# Reading the interface between a minibinder and a HicA toxin

The target, a type II toxin-antitoxin HicA family toxin from Bacillota: MSKIKKRFQRILNNPTEAKWDQLKTILEHYGCYIVKGSKGSHWVVYHPEDMENNVTVPVHNNRVKAVYIRKLIQLLENIIDD

The starting minibinder, 77 residues long: HKLLSPAKAAIRNLREFAAELARENGDEDIVRLADELIERAVEEGLRKKSSDEAVLFYVLEQVAQGYEAIERYVASR

Co-folded model of the target and the binder:
């Protein structure tokens, strides 16, 4: 299991839930850019090493559903070999 | 100014989202709404912003907002 998967898996296994602020910190650590809609609940995440792929993440009450967390893991695993 | 790759990718993703949602709801107006939102975002970004990076971030912001607008339209049907 990659270091990326281990970090995100710990978040997915915690029933007190993945917080968007935690995920943002991890994404920024790996070099992602994160852009919020002006008044919406959606964020666009991309990585400069793969600028043609990005993930749009719905965030409500600082929480993110697991399906989007898995998409973010895949985004990073496609670019970062750890 | 021009439209950088992350903006083009985000536009593609919004169009794909709208196309799927249009099929699920039997409502092609969802696709037209997405196209209008994209066209406005790109036109305003290219006209108003002072650099390619400023256009990029403006378009990304507007695309992210576009998901909200489409979801509100679908919820109101």
């Amino acid at each position: 299991m990659s270091k990326i998967k281990k970090r995100f898996q710990r978040i997915l296994n915690n029933p007190t839930e993945a917080k968007w602020d935690q995920l943002k910190t991890i994404l920024e650590h790996y070099g992602c850019y994160i852009v919020k809609g002006s008044k919406g609940s959606h964020w666009v995440v991309y990585h400069p090493e793969d600028m043609e792929n990005n993930v749009t993440v719905p965030v409500h009450n600082n929480r993110v559903k697991a399906v989007y967390i898995r998409k973010l893991i895949q985004l990073l695993e496609n670019i970062i070999d750890d | 100014h021009k439209l950088l790759s992350p903006a083009k990718a985000a536009i593609r993703n919004l169009r794909e989202f709208a196309a799927e949602l249009a099929r699920e709801n039997g409502d092609e107006d969802i696709v037209r709404l997405a196209d209008e939102l994209i066209e406005r975002a790109v036109e305003e970004g290219l006209r108003k912003k002072s650099s390619d990076e400023a256009v990029l971030f403006y378009v990304l912001e507007q695309v992210a907002q576009g998901y909200e607008a489409i979801e509100r339209y679908v919820a109101s049907r």

The site combined target strands, bearing V35, H42, V44, Y46 and T56, with loops around G37–S41 and M51–N54. Binder helix 3 lay across the strands and the first of these loops, while helix 1 met Y46 and the second.

Nothing was measured in a laboratory: structures and outcomes alike were computed. Each variant was made from, and compared with, the best design so far, called the parent sequence.

## Helix 3 beside the target's G37–H42 segment

Q65→D replaced a glutamine that rested against target K39 and hydrogen-bonded to the backbone of K39 and G40. The modelled interface improved greatly, and this became the parent sequence. The aspartate touched target G37, S38 and K39, bonding to the S38 side chain and the backbone of S38 and K39, while binder A64 met target H42. A short carboxylate probably suited the loop's hydrogen-bond donors.

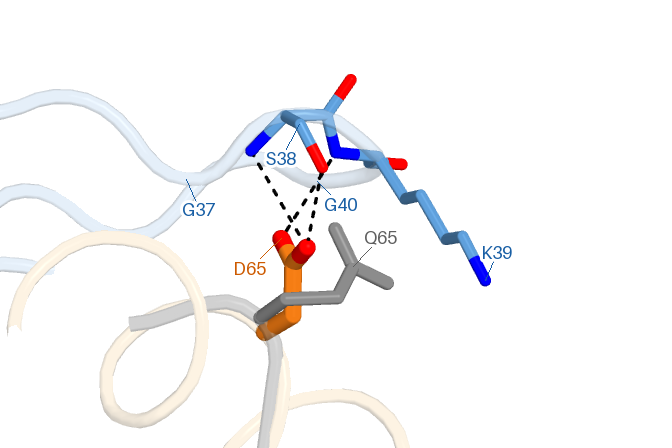
Q65→D beside target G37–G40, with the old side chain gray, the new one orange and target residues blue. In every panel, a dashed line is a polar contact in that particular model; only those that persist from model to model count as bonds in the text.

Y67→K exchanged a ring lying against target H42 and T56 for a flexible, charged chain. The variant scored below the parent sequence. Lysine kept both contacts and added hydrogen bonds to target Y68 and the T56 backbone, but these apparently could not replace a broad aromatic surface.

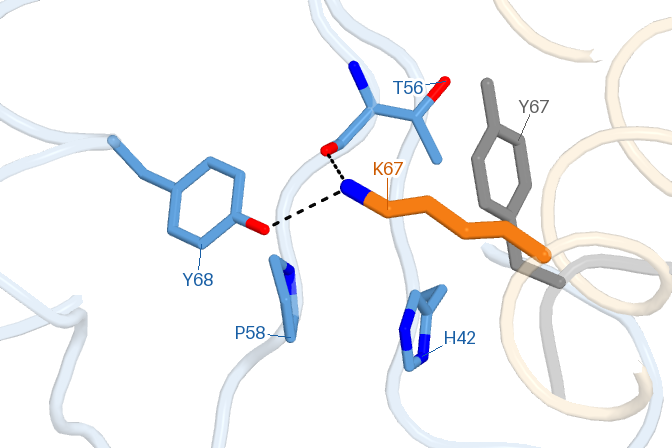
Y67→K with target H42, T56, P58 and Y68.

E71→N shortened and neutralized a side chain that hydrogen-bonded to target H42. Computed binding went down sharply. Asparagine hardly reached the histidine, so the lost bond or the lost charge may have been responsible.

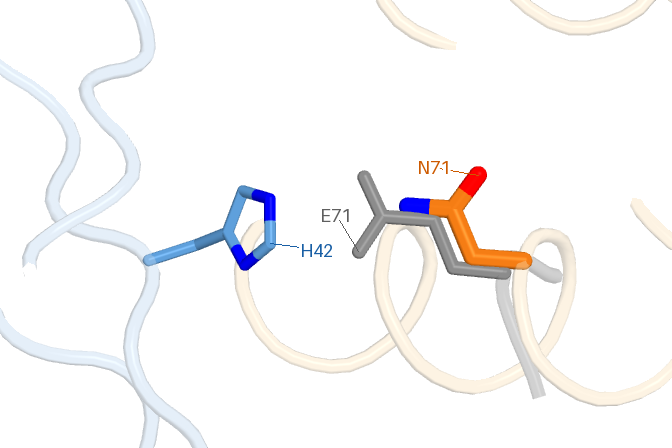
E71→N beside target H42.

E68→Q removed the charge from a residue that touched target G40 and bonded to the S41 backbone. The variant scored about level with the parent sequence, which was retained. Glutamine bonded to both backbone and side chain of S41, suggesting that an amide could stand in for an acid of this length.

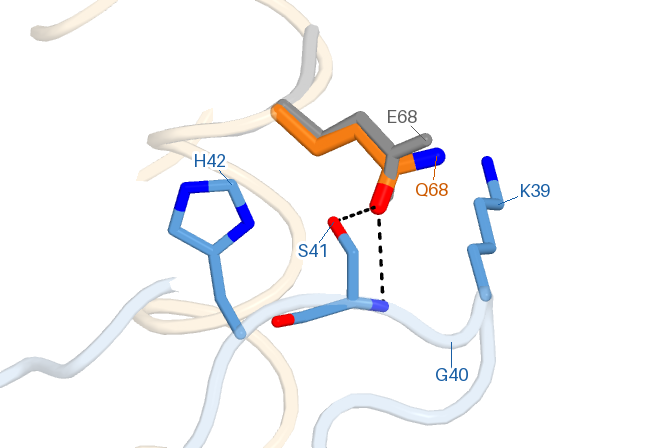
E68→Q alongside target K39–H42.

## The two loops and target Y46

S5→P + D65→A altered both contacting helices. The serine had hydrogen-bonded to target E52, and the aspartate to target S38 and K39. The modelled interface improved, and both substitutions were carried forward. Proline leaned on target M51 and alanine on K39, while binder E61 and Q62 formed hydrogen bonds with target S38, perhaps compensating for the aspartate. Neither substitution could be credited alone. The bond from binder E71 to target H42 also disappeared, so it was apparently dispensable here.

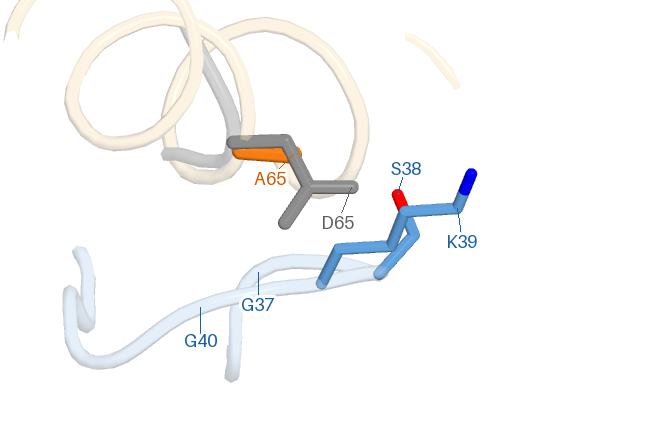
D65→A next to target G37–G40.

L56→V trimmed a side chain that only grazed target Y46. Computed binding was essentially unchanged, and leucine stayed. Valine made equally marginal contact, as might be expected at the edge of an interface.

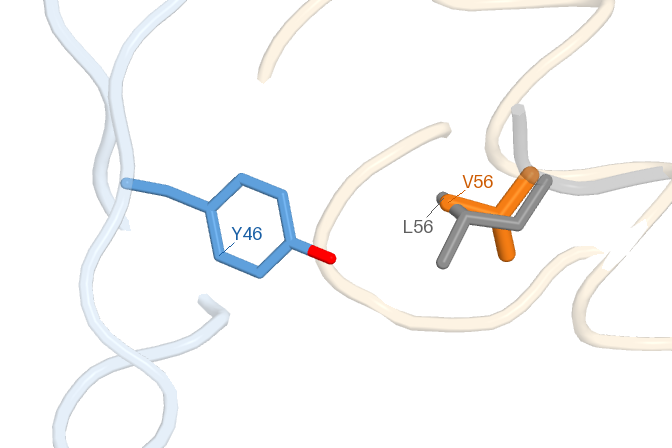
L56→V near target Y46.

E68→D shortened the acid resting on target G40 by one carbon. This variant scored above the parent sequence and replaced it. Aspartate touched target G40 and H42 and hydrogen-bonded to H42 and to both backbone and side chain of S41. The shorter reach probably placed the carboxylate better among these donors. Elsewhere, binder F57 gained contact with target Y33, and binder E61 and A65 with target G37, although the bonds from E61 and Q62 to target S38 were lost.

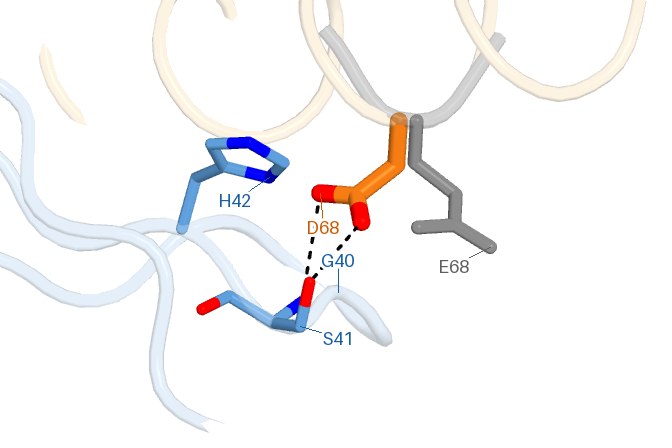
E68→D with target G40, S41 and H42.

## Helix 1 and helix 3 near target N54 and T56

A10→M + L56→V changed two residues that merely brushed target N54 and Y46, respectively. The modelled interface deteriorated severely. Methionine reached target V44 and T56, but binder F57 lost target Y33, and binder E61 traded its packing against target G37 and S38 for a backbone bond. Since L56→V had been neutral on an earlier parent sequence, methionine was the likelier cause, perhaps by wedging the surfaces apart.

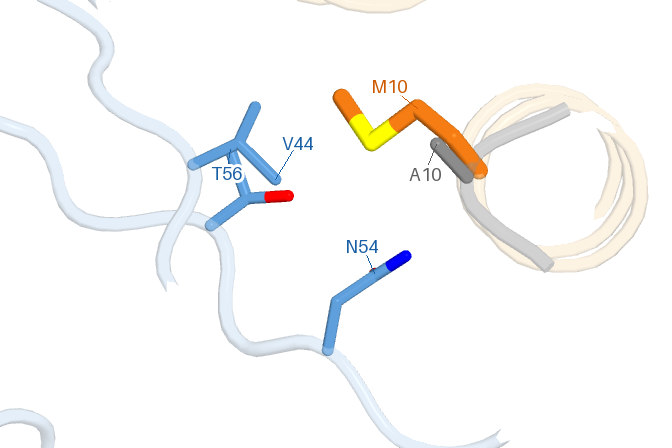
A10→M with target V44, N54 and T56.

N13→S + Y67→F replaced an asparagine by then scarcely touching target N54 and removed the hydroxyl from the ring against target H42 and T56. Computed binding held about steady, and the pair was not adopted. Serine bonded to N54, phenylalanine kept the ring's contacts, and binder R12 formed a salt bridge with target E52. The hydroxyl seemed unnecessary, though opposing effects could have cancelled.

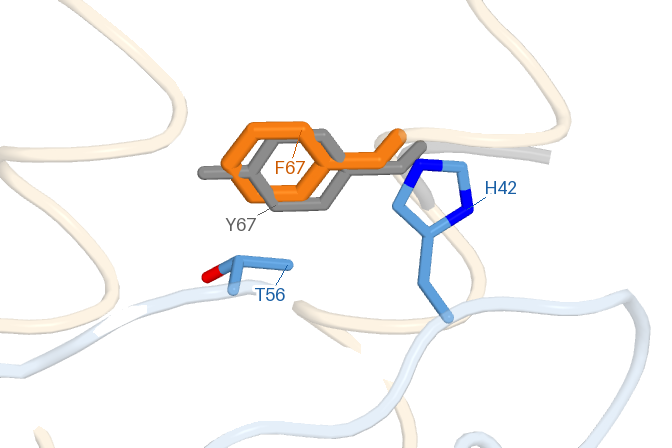
Y67→F beside target H42 and T56.

## The strand surface and its borders

A64→V enlarged a small side chain sitting against target H42. The variant scored far below the parent sequence. Valine touched target G37, H42, W43 and V44, yet binder F57, L60 and E61 lost their contacts with target Y33, Y46 and G37, respectively. Extra bulk probably kept the helix from seating closely.

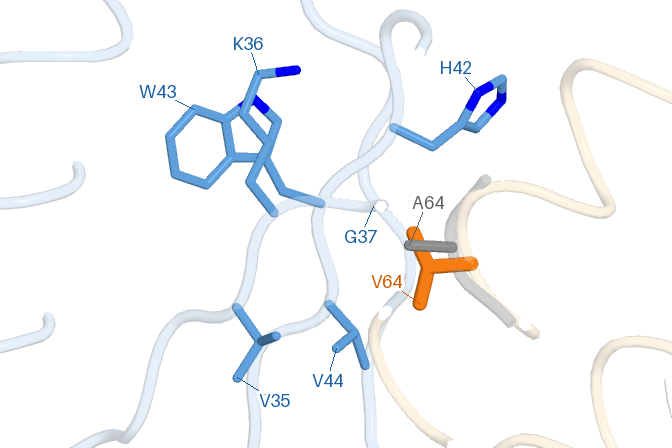
A64→V among target V35–G37 and H42–V44.

L60→W put a large double ring where leucine had nestled against target V35 and Y46. Computed binding went down steeply. The binder could not be placed reliably, so there were no new contacts to interpret; tryptophan may simply have been too large.

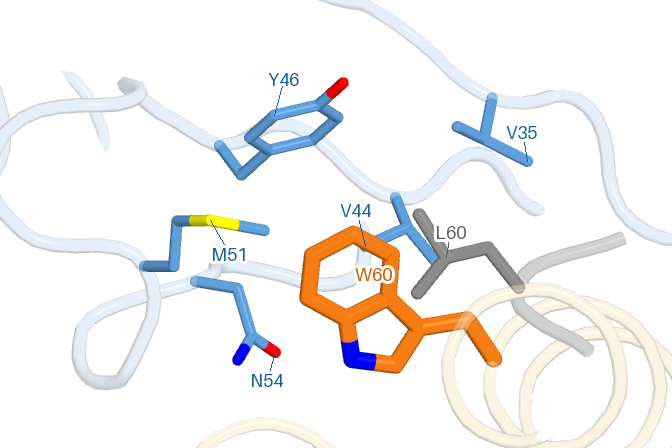
L60→W with target V35, V44, Y46, M51 and N54.

N13→E + E61→F changed the asparagine at the fringe of target N54 and the glutamate lying along target G37 and S38. The pair scored far below the parent sequence. No dependable arrangement of the complex emerged, leaving it unclear whether the new charge, the new ring or both were at fault.

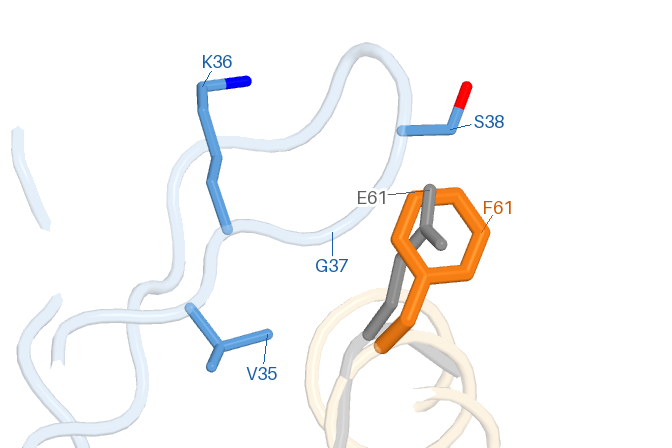
E61→F near target V35–S38.

A10→M + E61→G enlarged the alanine that skimmed target N54 and deleted the side chain against target G37 and S38. The modelled interface deteriorated. Methionine again reached target V44 and T56, and glycine made a backbone-to-backbone bond with S38. Crowding by methionine or glycine's tendency to loosen a helix could each have contributed.

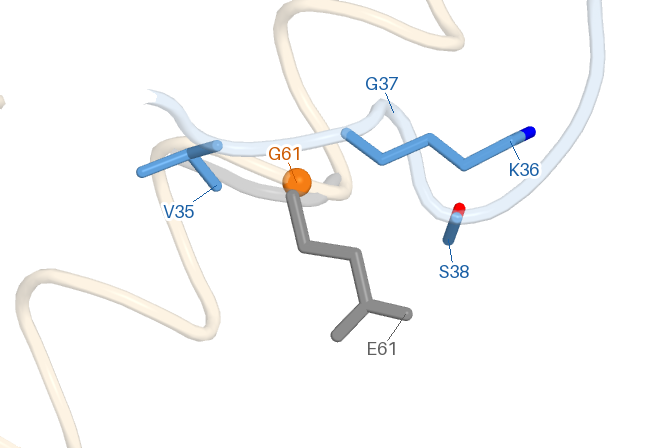
E61→G alongside target V35–S38.

A64→M swapped the methyl group against target H42 for a long, flexible chain. A large drop in computed binding followed. Methionine spread over target V35–G37 and H42–V44, while binder F57 and L60 lost target Y33 and Y46. As with valine, local gains seemed to come at the expense of the helix's overall fit.

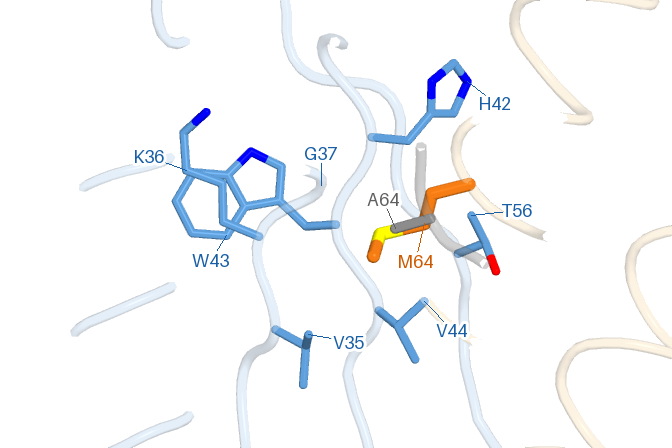
A64→M with target V35–G37, H42–V44 and T56.

A64→L placed leucine at the same contact with target H42. It scored below the parent sequence, though less drastically than valine or methionine. Leucine touched the same target residues as methionine, and the same Y33 and Y46 contacts disappeared. All three results suggested a space best suited to alanine, but the contacts did not explain leucine's milder penalty.

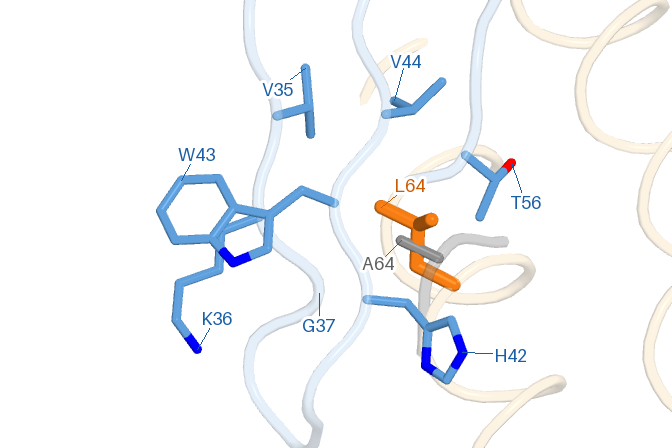
A64→L among target V35–G37, H42–V44 and T56.

F57→I + D68→P replaced the ring against target Y33 and V35 and the aspartate bonded to target S41 and H42. Computed binding went down. Isoleucine only grazed V35, and proline touched H42 without those hydrogen bonds. Either loss could have mattered, as could proline's distortion of a helix.

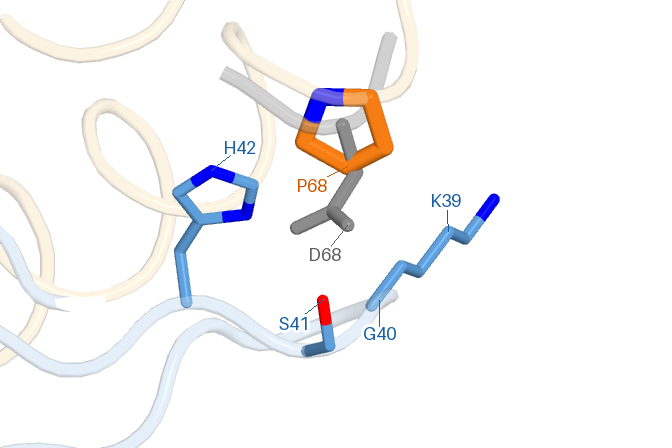
D68→P beside target K39–H42.

E61→V + Y67→F altered the glutamate along target G37 and S38 and the tyrosine against target H42 and T56. The modelled interface deteriorated. Both new residues kept those contacts, and valine added a backbone bond to S38, but binder F57 lost target Y33 and binder A65 lost target G37 and S38. Valine's poor fit to helices was a plausible cause, although neither substitution was tested alone.

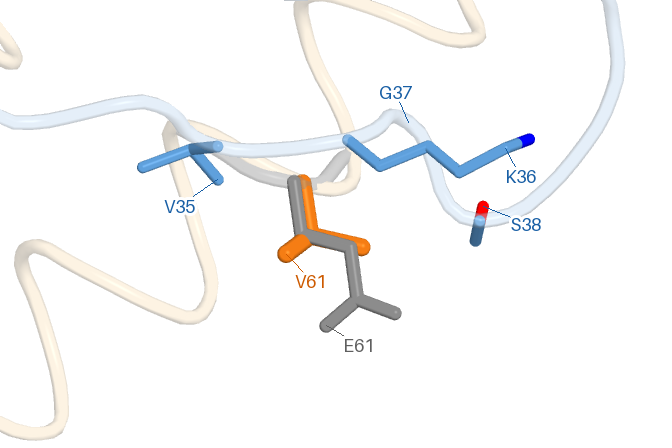
E61→V next to target V35–S38.

## The whole interface

The best design carried S5→P + Q65→A + E68→D relative to the start, scored far above it, and had a confidently predicted interface.

Its sequence: HKLLPPAKAAIRNLREFAAELARENGDEDIVRLADELIERAVEEGLRKKSSDEAVLFYVLEQVAAGYDAIERYVASR

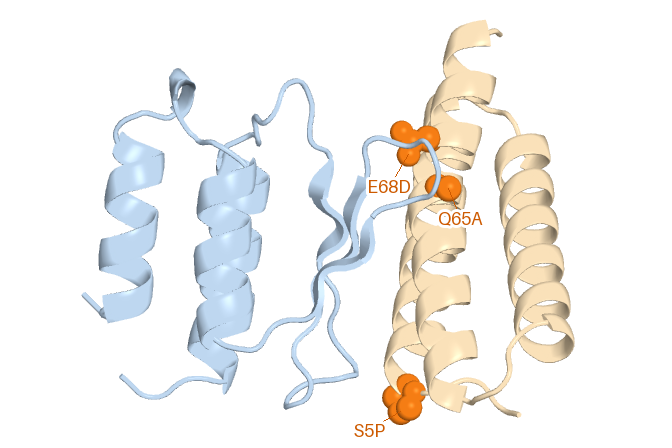
The whole final complex, with the target pale blue, the binder pale orange and side chains that differ from the start as orange spheres.

The predictions favored a closely seated helix 3, with hydrophobic F57 and L60 over target Y33, V35 and Y46, a small alanine at binder position 64, and an aromatic ring at 67 against target H42 and T56. At 68 they preferred a short acid able to bond with target S41 and H42. Binder E61 and A65 lined the target's G37–S38 loop, while binder P5, P6, A9 and R12 met target Y46, M51 and E52. At 65, aspartate outscored glutamine, and alanine was favored over aspartate in a pairing with P5.

The predictions disfavored larger residues at binder position 64, tryptophan at 60, lysine at 67 and asparagine at 71. Variants with methionine at 10, a replacement for E61, or F57→I + D68→P also fell behind, though these were tested only as pairs. Added contacts were no guarantee of better predicted binding, especially when the rest of helix 3 lost its fit.